Editing a nanobody against a fungal thioredoxin domain

The surface this nanobody covers is a patchwork of helices and loops on a thioredoxin domain-containing protein from Agaricomycetidae. It mixes charged and small polar side chains with the rings of tryptophan, histidine and proline.

The target sequence: MPIRTLEKPNLSELVGVPEKYIIFYSSVVDGELWCPHCRNVENRVRDTFSGADAPALLVVYVGDRPSWKTPEAAYRKAPWSVTGVPTLIKLDSEGKEVARVTAEKILEEVDELIR

The starting nanobody: QVQLVESGGGLVQPGGSLRLSCAASGSSISDLDMGWYRQAPGKQRELVAHIDYDGDTNYADSVKGRFTISRDNAKNTVYLQMNSLKPEDTAVYYCNEGDYVIDGGNIVLVRPYYSWGQGTQVTVSS

Predicted structure:
Amino acid sequence: MPIRTLEKPNLSELVGVPEKYIIFYSSVVDGELWCPHCRNVENRVRDTFSGADAPALLVVYVGDRPSWKTPEAAYRKAPWSVTGVPTLIKLDSEGKEVARVTAEKILEEVDELIR
Amino acid sequence: QVQLVESGGGLVQPGGSLRLSCAASGSSISDLDMGWYRQAPGKQRELVAHIDYDGDTNYADSVKGRFTISRDNAKNTVYLQMNSLKPEDTAVYYCNEGDYVIDGGNIVLVRPYYSWGQGTQVTVSS
Repeated sequence: MPIRTLEKPNLSELVGVPEKYIIFYSSVVDGELWCPHCRNVENRVRDTFSGADAPALLVVYVGDRPSWKTPEAAYRKAPWSVTGVPTLIKLDSEGKEVARVTAEKILEEVDELIR
Repeated sequence: QVQLVESGGGLVQPGGSLRLSCAASGSSISDLDMGWYRQAPGKQRELVAHIDYDGDTNYADSVKGRFTISRDNAKNTVYLQMNSLKPEDTAVYYCNEGDYVIDGGNIVLVRPYYSWGQGTQVTVSS
């Protein structure tokens, strides 16, 4: 399945998305994700969601460090209430959050999450 | 995963100084936003000092001008220099990585990343 990305923070772009898996990453700064926790999981996530039978994944970049480090950061607000990156969220068939896994726990839990 | 070990605490008289060390192992902390926290008996743990990956620092009002956070990335270590110590500084001190938010130049939200270690006891008493 293709992995779709949203590069600019915009809450409206997440309303009614067809993907049932959303991962929030730090944005790319100087050629890499600025958060090392995001870098640590990136390849494993890509490999997991690139398979022919993998579910659809939406990758959402939260902004650069200055943008993320403010209370106005878009995805810190409801409904997503992201408190750190990376955060992988599973949605049900109606688009409601049923699970989230953060940071390097993603490496341990992503296979079970997508079953 | 990073393991963090605090050291350098002890018993000191009011007005004295201590330097705490937070030694990391398992992976580098050079890209991490690190902080020192403290917990006195019967009180909640509070952030006292924070240093981000590029060296910007923030302090709780209660320690400004007396405490200095620093890092030595070559040694994978964060330090807290504590000067002009007061009995109110008596606590167990912990280090951790934190996701934080700045509003108007003040830290308004810190979410610690790791489980807390054993910490290092600082006791300020005559």

All structures and outcomes here are computed, and none has been measured in an experiment. Residues are numbered sequentially along each chain, not by an antibody scheme. Each step edits the nanobody's binding loops (CDR1, CDR2 and CDR3), starting from the running best, and is compared with that design.

Step 1. Binder Asp33, in CDR1, forms salt bridges with the target's Arg65 and Lys69. What does Asp33Asn do?

Prediction: A large loss of affinity, with no reliable placement of the nanobody on the target. Asparagine is about the size of aspartate but neutral, which suggests that the negative charge matters beside these basic residues. Asp33 stays.

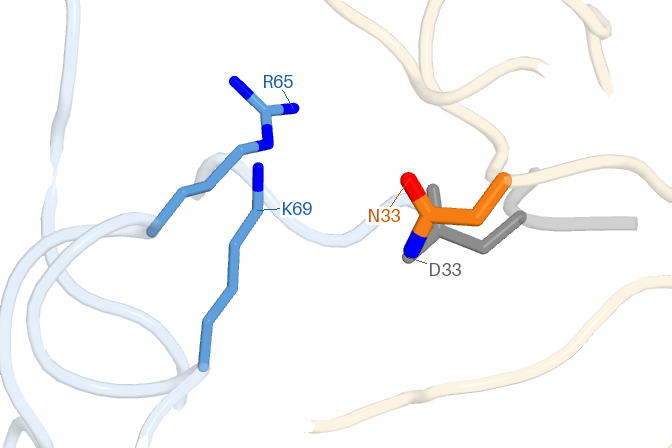
Asp33Asn beside target Arg65 and Lys69, with the old side chain in gray, the new one in orange and target residues in blue. Each close-up shows one of several predicted models, with close polar atoms joined by dashes; only those that persist from model to model count as bonds in the text.

Step 2. In CDR3, Arg111 rests against target Thr83. How does Arg111Thr fare?

Prediction: The edit is expected to enhance affinity greatly, and it joins the running best. Thr111 only grazes Thr83, while binder Asp99 gains a hydrogen bond to target Trp68. Removing a long, positive side chain may let the loop settle better against a basic surface.

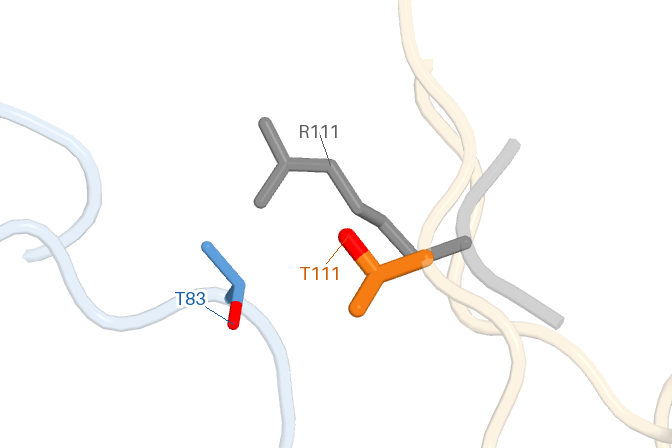
Arg111Thr next to target Thr83.

Step 3. Binder Tyr53 lies against target Arg65, and Tyr100 against target Lys69. Binder Ile102 shares a backbone hydrogen bond with that lysine, and Leu109 has no steady contact. What comes of combining Tyr53Ser, Tyr100Trp, Ile102Leu and Leu109Ile?

Prediction: A large loss, so none is kept. The backbone bond survives, but Ser53, Trp100 and Ile109 only brush the target. Lost tyrosine packing is a plausible cause, though no single edit can be blamed.

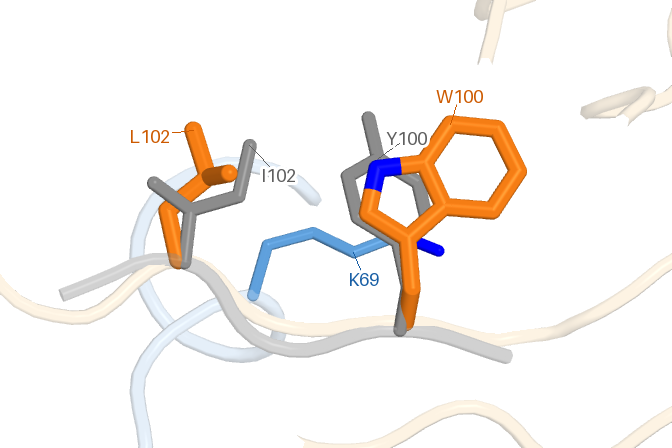
Ile102Leu and Tyr100Trp around target Lys69.

Step 4. Asp99 in CDR3 forms salt bridges with target Lys69 and Arg76, hydrogen-bonds to Trp68 and sits against Thr83 and Gly84. What is the effect of Asp99Glu?

Prediction: Affinity is expected to fall, and Asp99 stays. Glutamate keeps the links to Trp68, Arg76 and Gly84 but loses Lys69 and Thr83. The charge is unchanged, so the extra methylene probably puts the carboxylate in a less suitable spot.

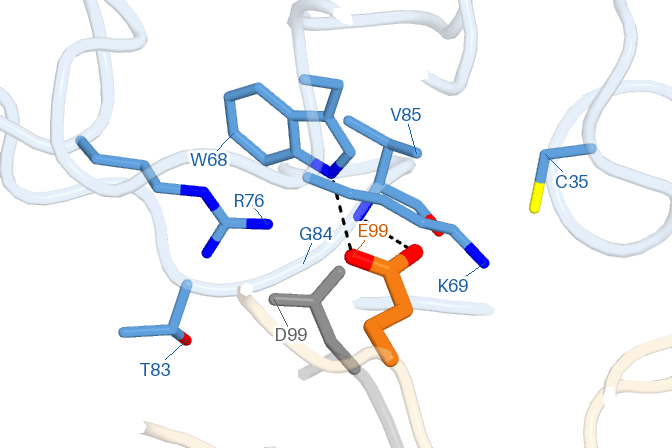
Asp99Glu among target Cys35, Trp68, Lys69, Arg76, Thr83, Gly84 and Val85.

Step 5. What if the same aspartate, paired with target Lys69 and Arg76, becomes aromatic through Asp99Tyr?

Prediction: The computed loss is large, and the edit is dropped. Tyr99 merely skims target Trp34, Cys35 and Trp68, the salt bridges vanish, and binder Tyr100 loses its packing against Lys69. A bulky neutral ring seems a poor substitute for a compact acid here.

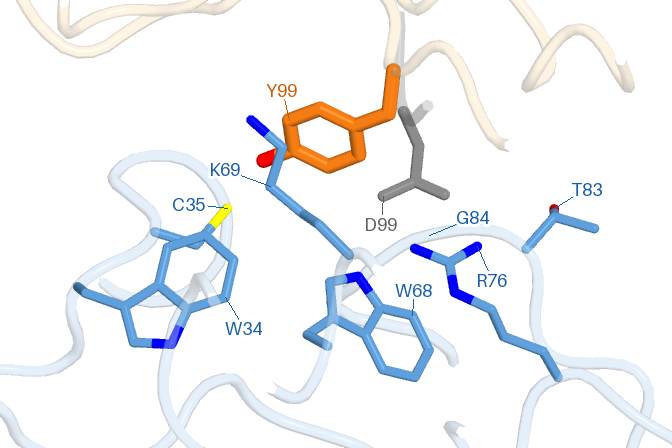
Asp99Tyr with target Trp34, Cys35, Trp68, Lys69 and Arg76.

Step 6. Binder Asp31 and Leu32 touch target Pro36, and Asp31 also pairs with target Arg39. Binder Glu97 and Tyr114 meet target His37, the glutamate with a hydrogen bond. How do Asp31Phe, Leu32Val, Glu97Tyr and Tyr114Leu fare together?

Prediction: They are expected to reduce affinity sharply and are discarded. No dependable bound arrangement emerges. Losing the acids that face Arg39 and His37 may contribute, but the effects cannot be separated.

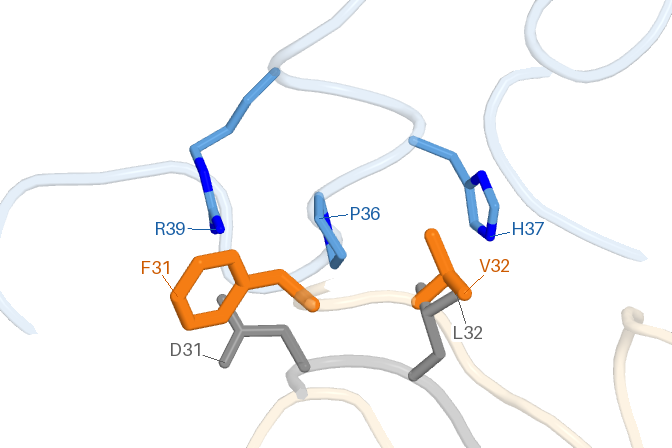
Asp31Phe and Leu32Val near target Pro36, His37 and Arg39.

Step 7. Asp33Gly removes the CDR1 side chain that bridges target Arg65 and Lys69. What follows?

Prediction: A large loss, leaving the nanobody's position uncertain and the running best unchanged. Glycine adds flexibility, but since asparagine also fares badly, the missing charge is the simpler explanation.

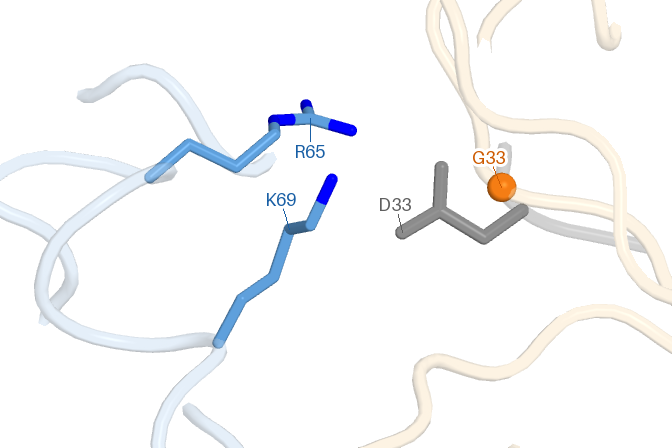
Asp33Gly beside target Arg65 and Lys69.

Step 8. Binder Leu32, Tyr53 and Tyr114 contact target Pro36, Arg65 and His37, respectively. Binder Tyr113 lies against target His37 and Ala103 and hydrogen-bonds to the backbone of Val85. What happens with Leu32Trp, Tyr53Gln, Tyr113Ile and Tyr114Ser?

Prediction: Modelled affinity drops steeply, and the set is left behind. There is no trustworthy complex to inspect, so lost aromatic packing and crowding by the new tryptophan are only possibilities.

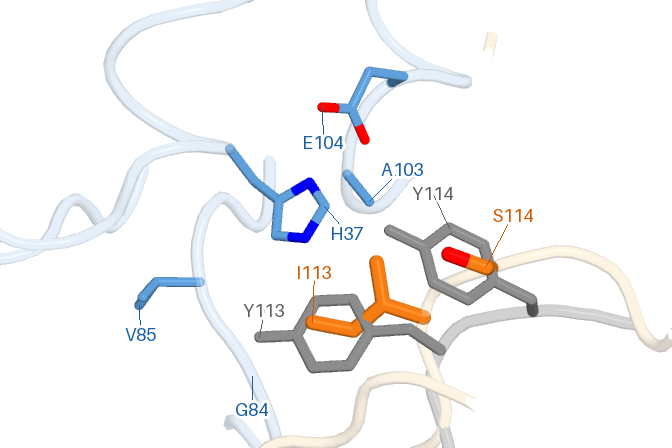
Tyr113Ile and Tyr114Ser with target His37, Gly84, Val85, Ala103 and Glu104.

Step 9. Binder Leu32 touches target Pro36, Asp99 pairs with target Lys69 and Arg76, Leu109 lacks a steady partner, and Tyr114 meets target His37. Where do Leu32Ile, Asp99Arg, Leu109Phe and Tyr114Arg lead?

Prediction: To a large predicted loss, with no convincing placement, and none is carried forward. Arginine at 99 would bring positive charge to a positive patch, making it a likely contributor, though this step does not isolate it.

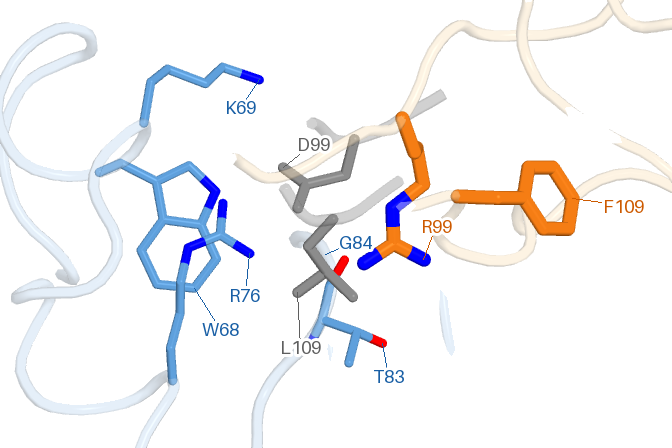
Asp99Arg and Leu109Phe, laid onto the earlier design's pose, with target Trp68, Lys69, Arg76, Thr83 and Gly84.

Step 10. Binder Leu32 still sits by target Pro36 and Asp99 by target Lys69 and Arg76, while Leu109 is unengaged and Thr111 grazes target Thr83. What about Leu32Phe, Asp99Thr, Leu109Phe and Thr111Ile?

Prediction: Affinity is expected to be much lower, so the running best stands. Phe32 packs against target Pro36 and His37, Ile111 against Thr83, and binder Asp52 gains a salt bridge to Lys69. However, Thr99 only brushes target Trp68 and Arg76, and Phe109 hardly reaches Arg76. The new contacts apparently cannot replace those of Asp99.

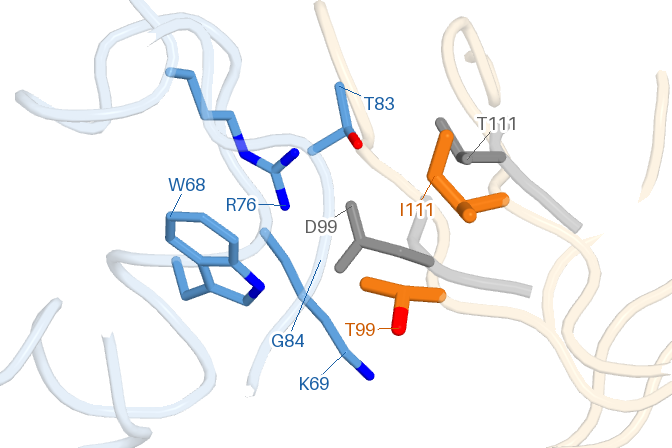
Asp99Thr and Thr111Ile near target Trp68, Lys69, Arg76, Thr83 and Gly84.

Step 11. Binder Leu32, Glu97, Tyr100 and Asp103 contact target Pro36, His37, Lys69 and Pro71, in that order. What do Leu32Ile, Glu97Gln, Tyr100Lys and Asp103Glu do?

Prediction: They bring a large computed loss and are set aside. With no reliable complex, contacts cannot explain the result, although a new lysine beside target Lys69 could be repelled.

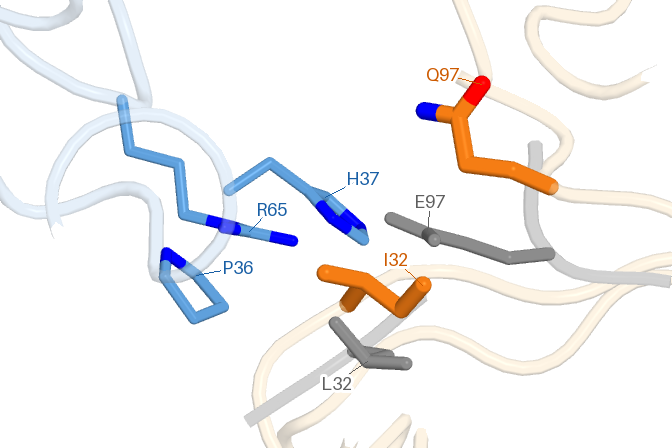
Leu32Ile and Glu97Gln with target Pro36, His37 and Arg65.

Step 12. Binder Asp33 bridges target Arg65 and Lys69, and Tyr100 leans on that lysine. Binder Val101 nestles among target Lys69, Thr70, Pro71 and Arg76, while Thr111 skims target Thr83. How does the design respond to Asp33Glu, Tyr100Phe, Val101Thr and Thr111Pro?

Prediction: The combination is expected to reduce affinity greatly and is not kept. The binding geometry is uncertain. A longer acid at 33, a polar group at 101 or a proline constraining CDR3 could each play a part.

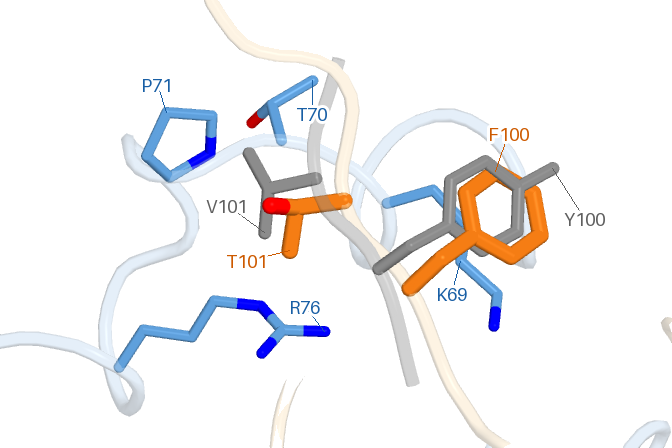
Val101Thr and Tyr100Phe beside target Lys69, Thr70, Pro71 and Arg76.

Step 13. Tyr113 in CDR3 rests on target His37 and Ala103 and hydrogen-bonds to the Val85 backbone. What does Tyr113Asn do alone?

Prediction: A loss of affinity, so tyrosine stays. Asn113 makes no lasting contact with the target. It can form hydrogen bonds, but is probably too short to reach Val85 and lacks a ring for packing.

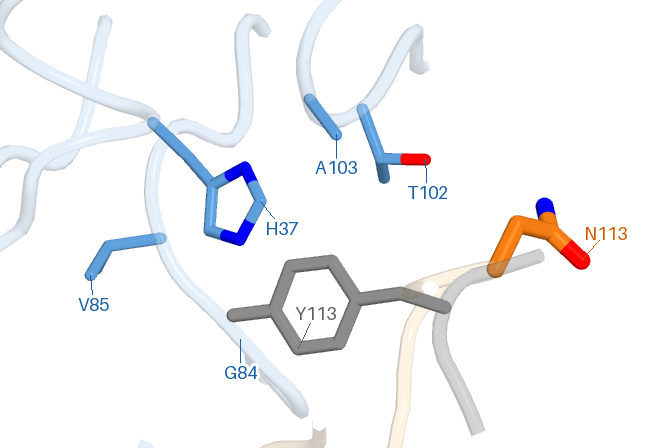
Tyr113Asn with target His37, Gly84, Val85, Thr102 and Ala103.

Step 14. Gly98 in CDR3 has no steady contact with the target. What comes of Gly98Ala?

Prediction: A gain in affinity, and Ala98 enters the running best. Alanine has no steady contact either, but binder Tyr100 gains a backbone hydrogen bond to target Arg76. The effect may be indirect: alanine allows fewer backbone shapes than glycine and could steady the loop beside Asp99.

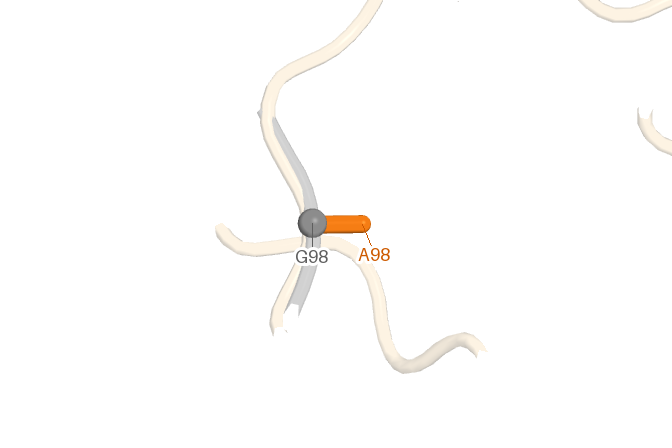
Gly98Ala, with no target residue close enough to be drawn.

Step 15. Tyr53 in CDR2 lies against target Arg65. In CDR3, Ile102 bonds backbone to backbone with target Lys69, while Gly104 and Val110 have no steady contacts. What is the effect of Tyr53Arg, Ile102Lys, Gly104Asp and Val110Tyr?

Prediction: Together they are expected to enhance affinity, and all are kept. Arg53 hydrogen-bonds to the backbone of target Trp34 and packs against Arg65 despite their like charges. Arg65 also gains a salt bridge from binder Asp54 and a hydrogen bond from binder Tyr100. Lys102 retains the backbone bond, and Asp104 and Tyr110 find no steady partner. The richer polar network may outweigh the repulsion, but the credit belongs to the set.

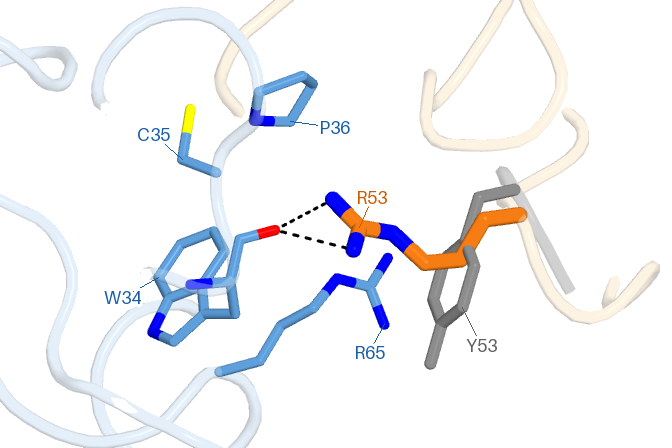
Tyr53Arg among target Trp34, Cys35, Pro36 and Arg65.

The overall best design carries Tyr53Arg, Gly98Ala, Ile102Lys, Gly104Asp, Val110Tyr and Arg111Thr. It shows a large predicted gain over the start, and its interface is modelled with confidence.

Its sequence: QVQLVESGGGLVQPGGSLRLSCAASGSSISDLDMGWYRQAPGKQRELVAHIDRDGDTNYADSVKGRFTISRDNAKNTVYLQMNSLKPEDTAVYYCNEADYVKDDGNIVLYTPYYSWGQGTQVTVSS

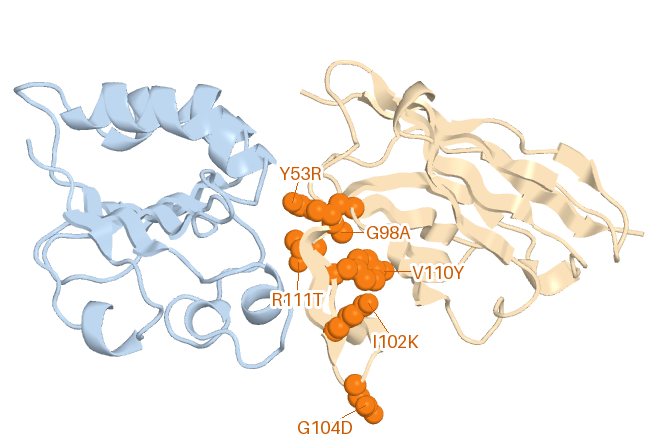
The whole final complex, with the target in pale blue, the binder in pale orange and side chains that differ from the start as orange spheres.

What the predictions favor most clearly is short, acidic side chains facing the target's basic patch: binder Asp33 against Arg65 and Lys69, and binder Asp99 against Lys69 and Arg76. They also favor tyrosine at binder 113, reaching target His37, Ala103 and Val85. Within CDR3, threonine is preferred to arginine at 111, and alanine to glycine at 98.

Other preferences are less certain, because they rest on contacts and combined edits. Binder Asp31, Asp54 and Glu97 offer acids to target Arg39, Arg65 and His37, and binder Arg53 reaches the target's Trp34 backbone. Binder Tyr100 and Val101 supply aromatic and nonpolar packing along target Lys69 to Pro71, while position 102 keeps its backbone bond with every side chain tried.

The predictions argue against neutralizing binder position 33 or 99, lengthening the acid at 99, or trading the ring at 113 for a short polar group. Extra hydrophobic packing elsewhere should not be expected to make up for losing a well-placed aspartate.